YwlE is a bacterial member of the low molecular weight protein-tyrosine-phosphatase family.

Target sequence: MKLLFLCTGNYYRSRYAEILFNAQAERLGLPWRAESRGLALDPRNPGPMSRHTMAALREEAIQFEEHLRLPLPVTAGDFAAADKVVAVKEAEHRQLIESQFAEWLPRVEFWHVHDVDYCGPEEALPHLQREVASLVERLRSDQT

The site comprised the target's loops at T8 to Y12, D42 to P48, L68 to L70 and D115 to D117, with nearby helical residues such as R51. An 83-residue minibinder met it mainly through helices 3 and 4 and a C-terminal tail.

Starting binder: SKLEEYLRLIKFLEGASKETVVKYVEKLLEQIAEETGEEKIIEVAREQFRQYLKQGASKEDLLEWMRGMVYSFFDPKKVVYVR

Computed backbone of the complex, before any changes:
Amino acid sequence: MKLLFLCTGNYYRSRYAEILFNAQAERLGLPWRAESRGLALDPRNPGPMSRHTMAALREEAIQFEEHLRLPLPVTAGDFAAADKVVAVKEAEHRQLIESQFAEWLPRVEFWHVHDVDYCGPEEALPHLQREVASLVERLRSDQT
Amino acid sequence: SKLEEYLRLIKFLEGASKETVVKYVEKLLEQIAEETGEEKIIEVAREQFRQYLKQGASKEDLLEWMRGMVYSFFDPKKVVYVR
């Protein structure tokens, strides 16, 4: 089963969600694996991944070196291959999906996890962790 | 501090040619890798730099990117482009 996480830049929020989900899914023996993509990449984001994401993963003792790669734009193929799609902030992502991928919009679950323009990672990443944990529990319960 | 040294270099490069800025990006990345040991992150950043150049990044774009790299390693709270 394939899970697709979306944020705007595929640099900060969706990378954290992907890596955290995969660590939890592996630990629990869940037959789900996540990938992540961005709806509008920004080349000004320096390096492969936000240092905030890496710091949070280090604090949680989750290995991420093998996940170090440049952000990737989402494609129609990514939507078609996914069994579930999550966009982490509806206020940002609904209109981006609507404008570029309107046919896929009904399949998207929206969360409300803010970017750095609204609040810091000390609030956003714990919120995202709780959303990922909730999703993991829902998927685990649905398997019974 | 290394942060202050790098920011002073980037400020100086505002008056330089794009060719000179490109040369100093390579030197900056080499120095950060040596100082931090974050070789994999820098390897990917070098790939990003090559793509950014291929896409027609201006001198000003490269200088902004260089500042982002320096802040990413030495003052991460100053990095603002995440979305």

All structures, and all gains, losses and neutral effects, were computed rather than measured. Each step made substitutions in the parent sequence, the best binder up to that point.

## Step 1

R83->G, at the binder's C-terminus, had no predicted effect on binding. Arginine had packed on target T8 and made backbone hydrogen bonds to G9 and D115. Glycine bonded to target R13 and D115 through its backbone, suggesting that the side chain was dispensable.

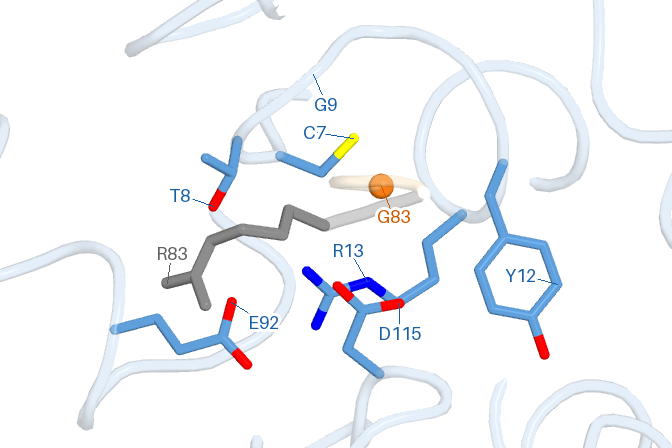
R83->G near target T8, R13 and D115, with the old side chain gray, the new one orange and target residues blue. Each close-up shows one of several predicted models, with close polar atoms joined by dashes; some don't hold up in repeat predictions, and the text doesn't count them.

## Step 2

In the model, K40->Q in helix 3 left binding no better or worse. Glutamine lay against target E65 and L68 as lysine had, so the positive charge seemed to contribute little.

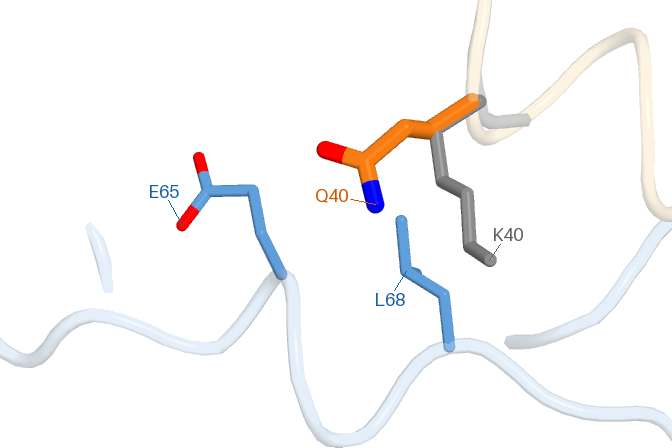
K40->Q beside target E65 and L68.

## Step 3

With E38->Q, V44->E, G68->D and R83->Q, the predicted complex was far looser, and the binder could not be placed reliably. The set removed the charge that had paired with target R51 and R58, and put acids near the nonpolar P48 and P46. No single cause could be assigned.

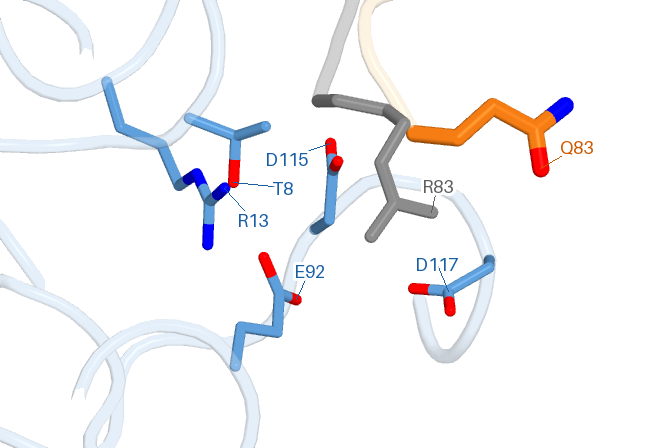
R83->Q with target T8, R13, E92, D115 and D117.

## Step 4

Predicted affinity was essentially unaltered by E47->H, Y52->N, P76->A and K77->F. The first three loosened packing on target L70, P43 and R51, respectively, and F77 found no lasting partner. Binder E38 also lost its salt bridge to target R51. These contacts were apparently expendable.

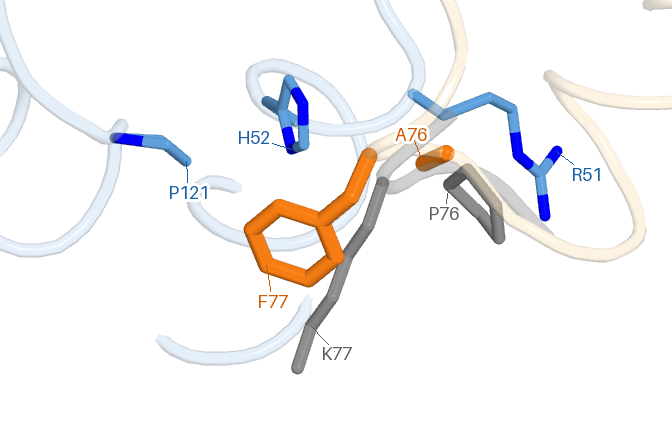
P76->A and K77->F near target R51 and H52.

## Step 5

Carrying E38->K, in the loop before helix 3, the binder was expected to attach less firmly. Glutamate had formed salt bridges with target R51 and R58, whereas lysine brought a positive charge close to R58. Repulsion in place of attraction probably explained the loss.

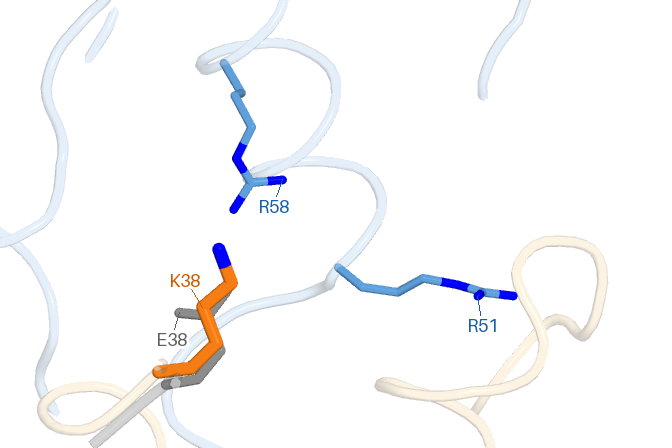
E38->K with target R51 and R58.

## Step 6

For K40->A, the computed verdict was neutral. Alanine gave up the packing on target E65 and only grazed L68. As with glutamine, the result suggested that little depended on this side chain.

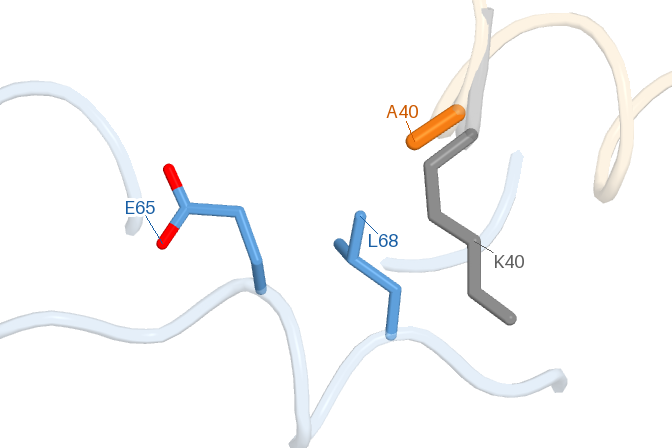
K40->A beside target E65 and L68.

## Step 7

V82->S, in the tail, had no appreciable effect on predicted binding. Serine lost valine's packing on target Y11, Y12 and V116 but retained the backbone hydrogen bond to N45. A nonpolar side chain seemed unnecessary here.

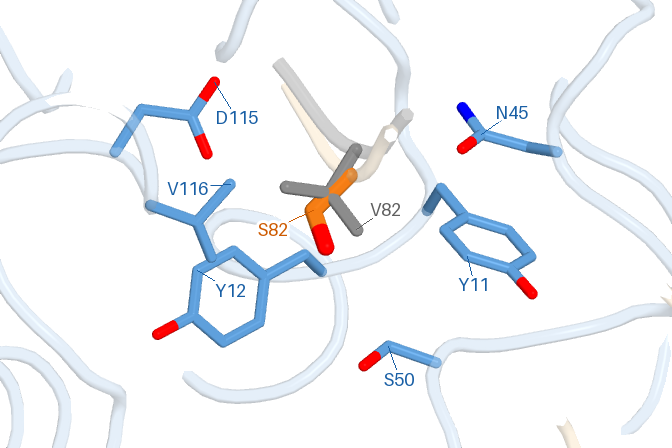
V82->S near target Y11, Y12, N45 and V116.

## Step 8

In the model, E38->D, E47->D, E64->R and S72->A made the binder much worse at binding, and no dependable pose emerged. The aspartates shortened side chains that had reached target R51, R58 and L70, while R64 put a positive charge where glutamate had rested on target R44. Either change could have hurt, but neither was isolated.

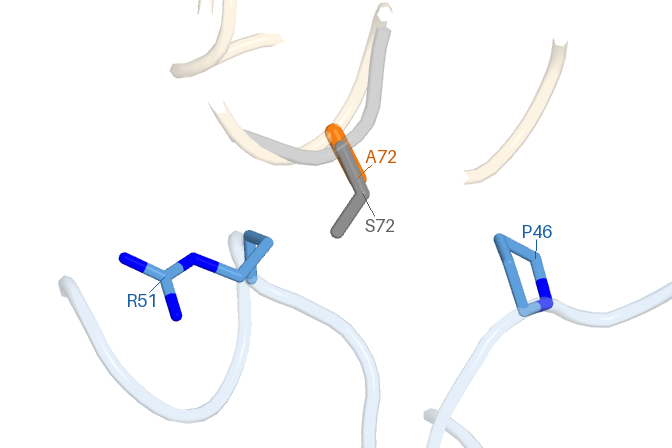
S72->A overlaid on the parent pose, near target P46 and R51.

## Step 9

The complex bearing P76->H was predicted to be about as tight as the parent's. Proline had packed on target R51, while histidine only brushed R51 and H52. New tail contacts with target N45 and V116 may have offset this and the lapse of binder E38's bridge to R51.

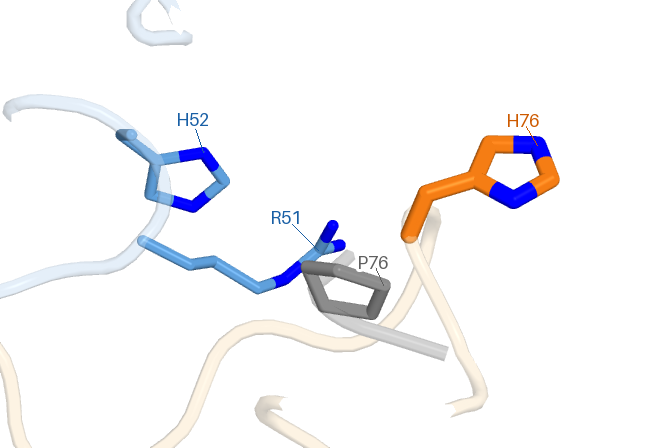
P76->H beside target R51 and H52.

## Step 10

Predicted affinity fell with I41->L, S72->L, Y81->D and V82->I. L41 preserved the contacts with target P48, M54 and L68, and L72 packed on R51, which binder E38 and F73 released. D81 traded target R44 and N45 for V116, while I82 moved from Y11, Y12 and V116 to D42 and R44. The rearranged tail was one possible cause among several.

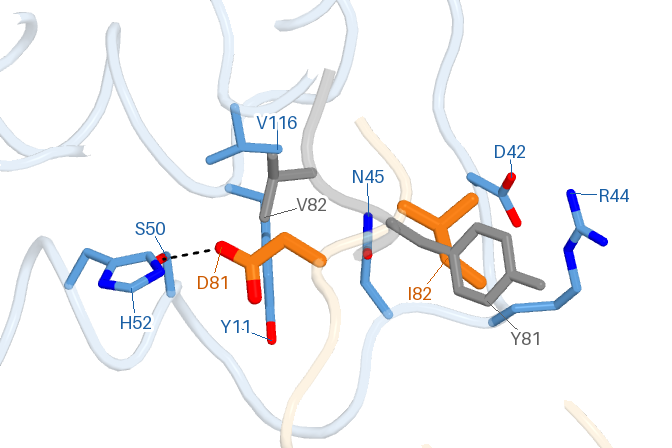
Y81->D and V82->I near target D42, R44, N45 and V116.

## Step 11

With Q48->K in helix 3, the binder was expected to hold far less firmly, and its pose became uncertain. Glutamine had hydrogen-bonded to the backbone of target N45 and G47 while packing on L70. Its amide can both donate and accept hydrogen bonds, whereas lysine can only donate and carries a charge that is costly to bury. This substitution probably removed an anchor.

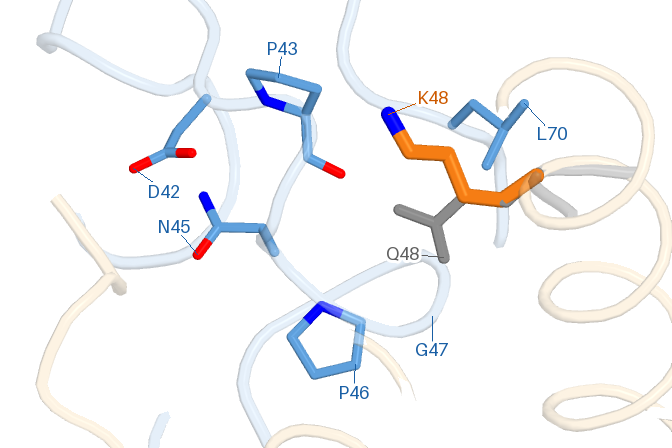
Q48->K with target N45, G47 and L70.

## Step 12

V44->E, also in helix 3, was computed to be a loss. Valine had nestled against target P48, L68, R69 and L70. Glutamate kept P48 and R69 but lost both leucines, suggesting that a carboxylate suited this largely nonpolar patch poorly.

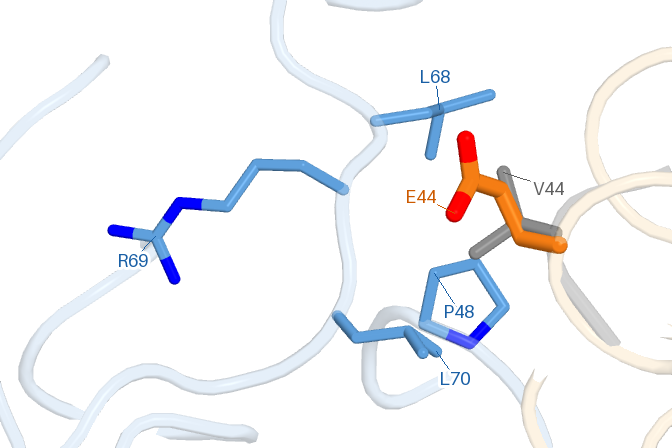
V44->E with target P48, L68, R69 and L70.

## Step 13

R83->V made no real difference to predicted binding. Valine packed on target Y11 and Y12 instead of T8. Like arginine and glycine, it made a backbone hydrogen bond to target D115, which plausibly explained the tolerance.

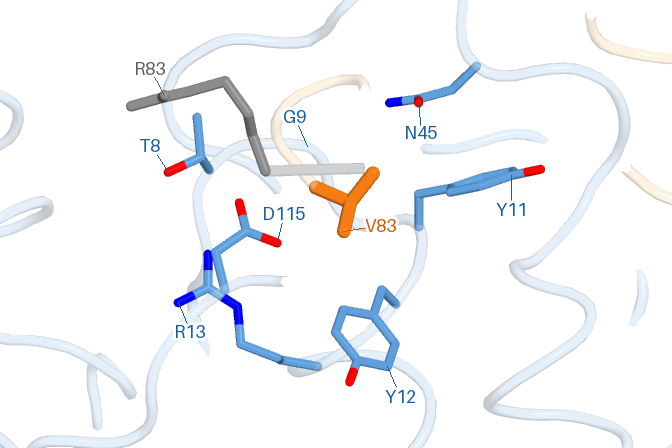
R83->V near target T8, Y11, Y12 and D115.

## Step 14

In the model, D61->F in helix 4 left the binder better at binding. Aspartate had made no persistent contact, whereas phenylalanine packed on target P43 and R44, and binder Y52 gained a hydrogen bond to the backbone of P43. Aromatic rings pair well with proline and arginine, which probably accounted for the gain. This variant became the parent sequence.

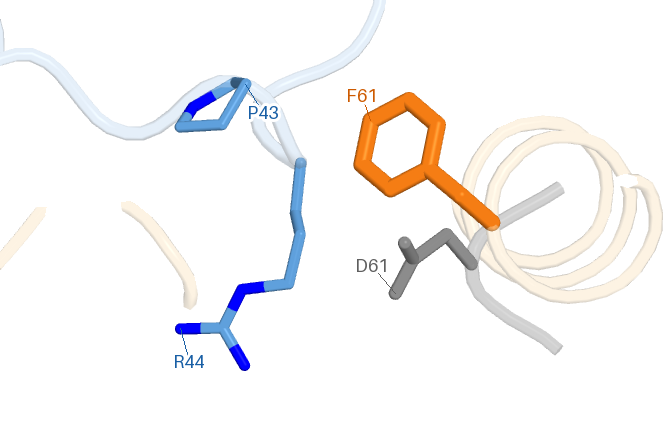
D61->F beside target P43 and R44.

## Step 15

With V44->L, L53->I, V82->K and R83->G, the predicted complex was tighter. L44 stayed on target P48, L68 and R69, and position 53 remained without steady contact. K82 left target Y12 and formed salt bridges with E92, D115 and D117, despite the nearby R13. G83 added backbone hydrogen bonds to target Y11 and Y12.

Lysine's match to the acidic cluster was an appealing explanation, although it was never tested alone. All four substitutions passed into the new parent sequence.

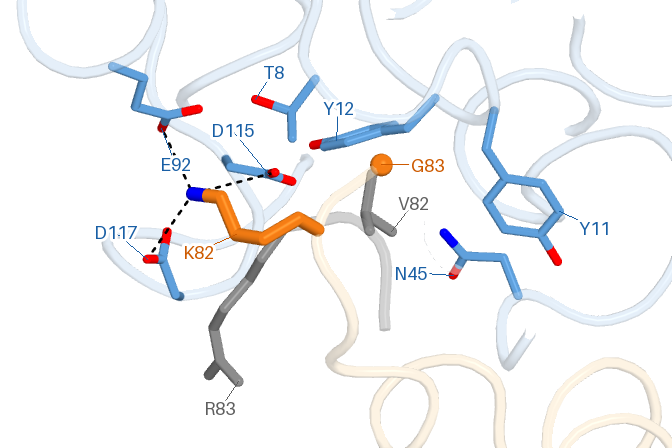
V82->K and R83->G with target Y11, Y12, E92, D115 and D117.

## Step 16

Predicted affinity dropped sharply with I41->L, S72->W, Y81->R and K82->Q. L41 exchanged target M54 for L68. W72 made extensive contacts around target P46 and R51, but binder E38 and F73 lost R51. R81 paired with target D42 while approaching the like-charged R44, and Q82 gave up lysine's salt bridges. The new contacts apparently could not cover the losses, though the blame could not be apportioned.

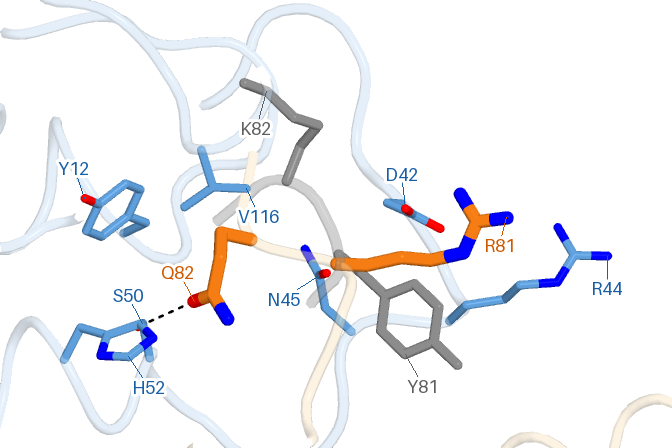
K82->Q and Y81->R near target D42, R44 and H52, with the parent overlaid on the new pose.

## Step 17

Carrying L9->I, F61->Q, G68->N and M69->L, the binder was expected to attach less firmly. Position 9 stayed outside the interface, L69 kept methionine's contact with target P46, and N68 added a hydrogen bond to the backbone of target R44. Q61, however, lost the packing on target P43 and R44, and binder Y52 lost its hydrogen bond. This reversal of step 14's contacts was the likeliest cause.

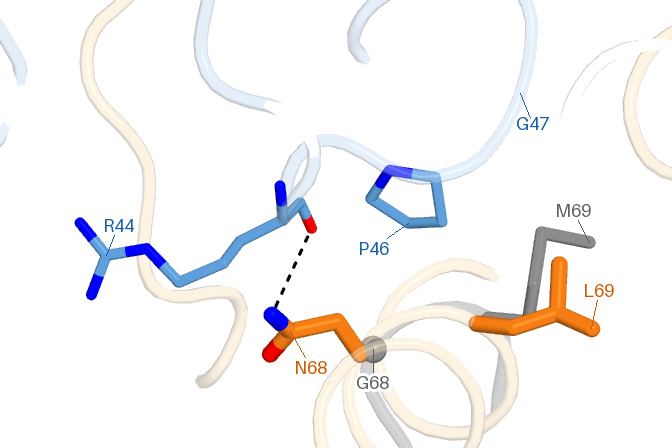
G68->N and M69->L with target R44, P46 and G47.

## Step 18

The computed verdict on F73->L, in helix 4, was neutral. Phenylalanine had rested on target R51, which leucine scarcely reached. This aromatic contact seemed to matter little.

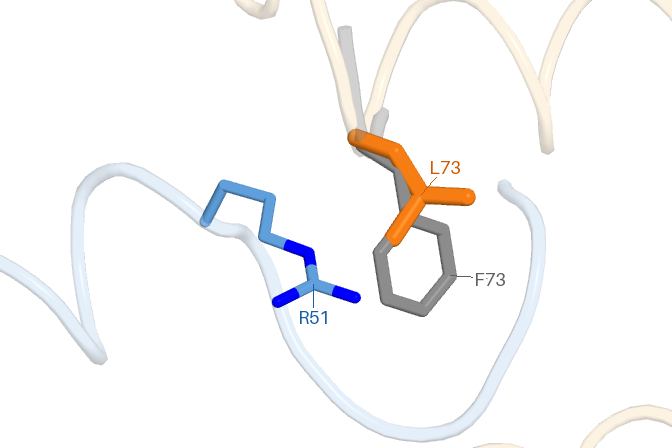
F73->L beside target R51.

## Step 19

K77->I, V79->M, K82->E and G83->R were together unfavorable for predicted binding. I77 grazed target H52 as lysine had, and M79 gained packing on Y11 and P46. E82 abandoned the acidic cluster for target Y11, Y12 and V116, while R83 lost glycine's backbone bonds to Y11 and Y12. Charge reversal at position 82 was a plausible but unproven cause.

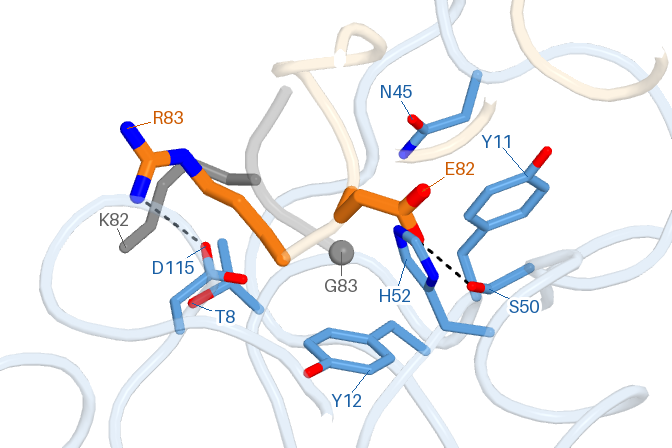
K82->E and G83->R near target Y11, Y12 and D115, with the parent overlaid on the new pose.

## The resulting binder

The best design came from step 15 and carried V44->L, L53->I, D61->F, V82->K and R83->G. It was predicted to bind far better than the starting binder, with a confidently modelled interface.

Final sequence: SKLEEYLRLIKFLEGASKETVVKYVEKLLEQIAEETGEEKIIELAREQFRQYIKQGASKEFLLEWMRGMVYSFFDPKKVVYKG

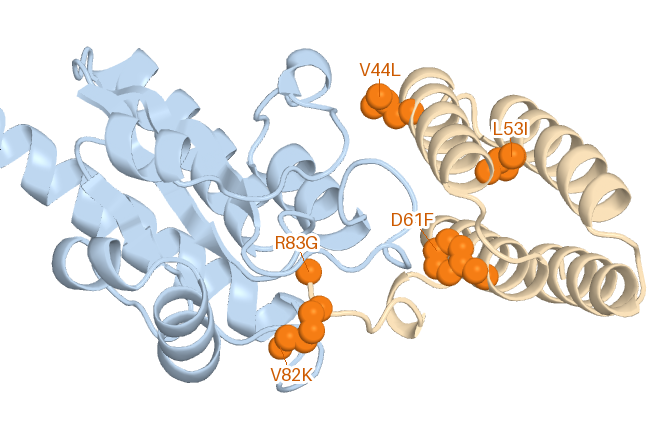
The final complex, with the target pale blue, the binder pale orange and side chains that differ from the start as orange spheres.

The predictions favored a binder that gripped the target's D42 to P48 loop, with glutamine at position 48 bonding to its backbone and an aromatic ring at 61 covering P43 and R44. They also favored valine or leucine at 44 against target P48 and L68, and glutamate at 38 facing target R51 and R58. With less certainty, they favored lysine at 82 reaching target E92, D115 and D117, followed by a residue whose backbone bonded to D115. Binder positions 40, 73, 76 and 83 tolerated the single substitutions tried.

The choices to avoid were lysine at 38 or 48, glutamate at 44 and, probably, a polar residue at 61 or the loss of the positive charge at 82. Additional contacts did not in themselves improve predicted binding, which seemed to depend more on matching each side chain to the charge and polarity of the surface it faced.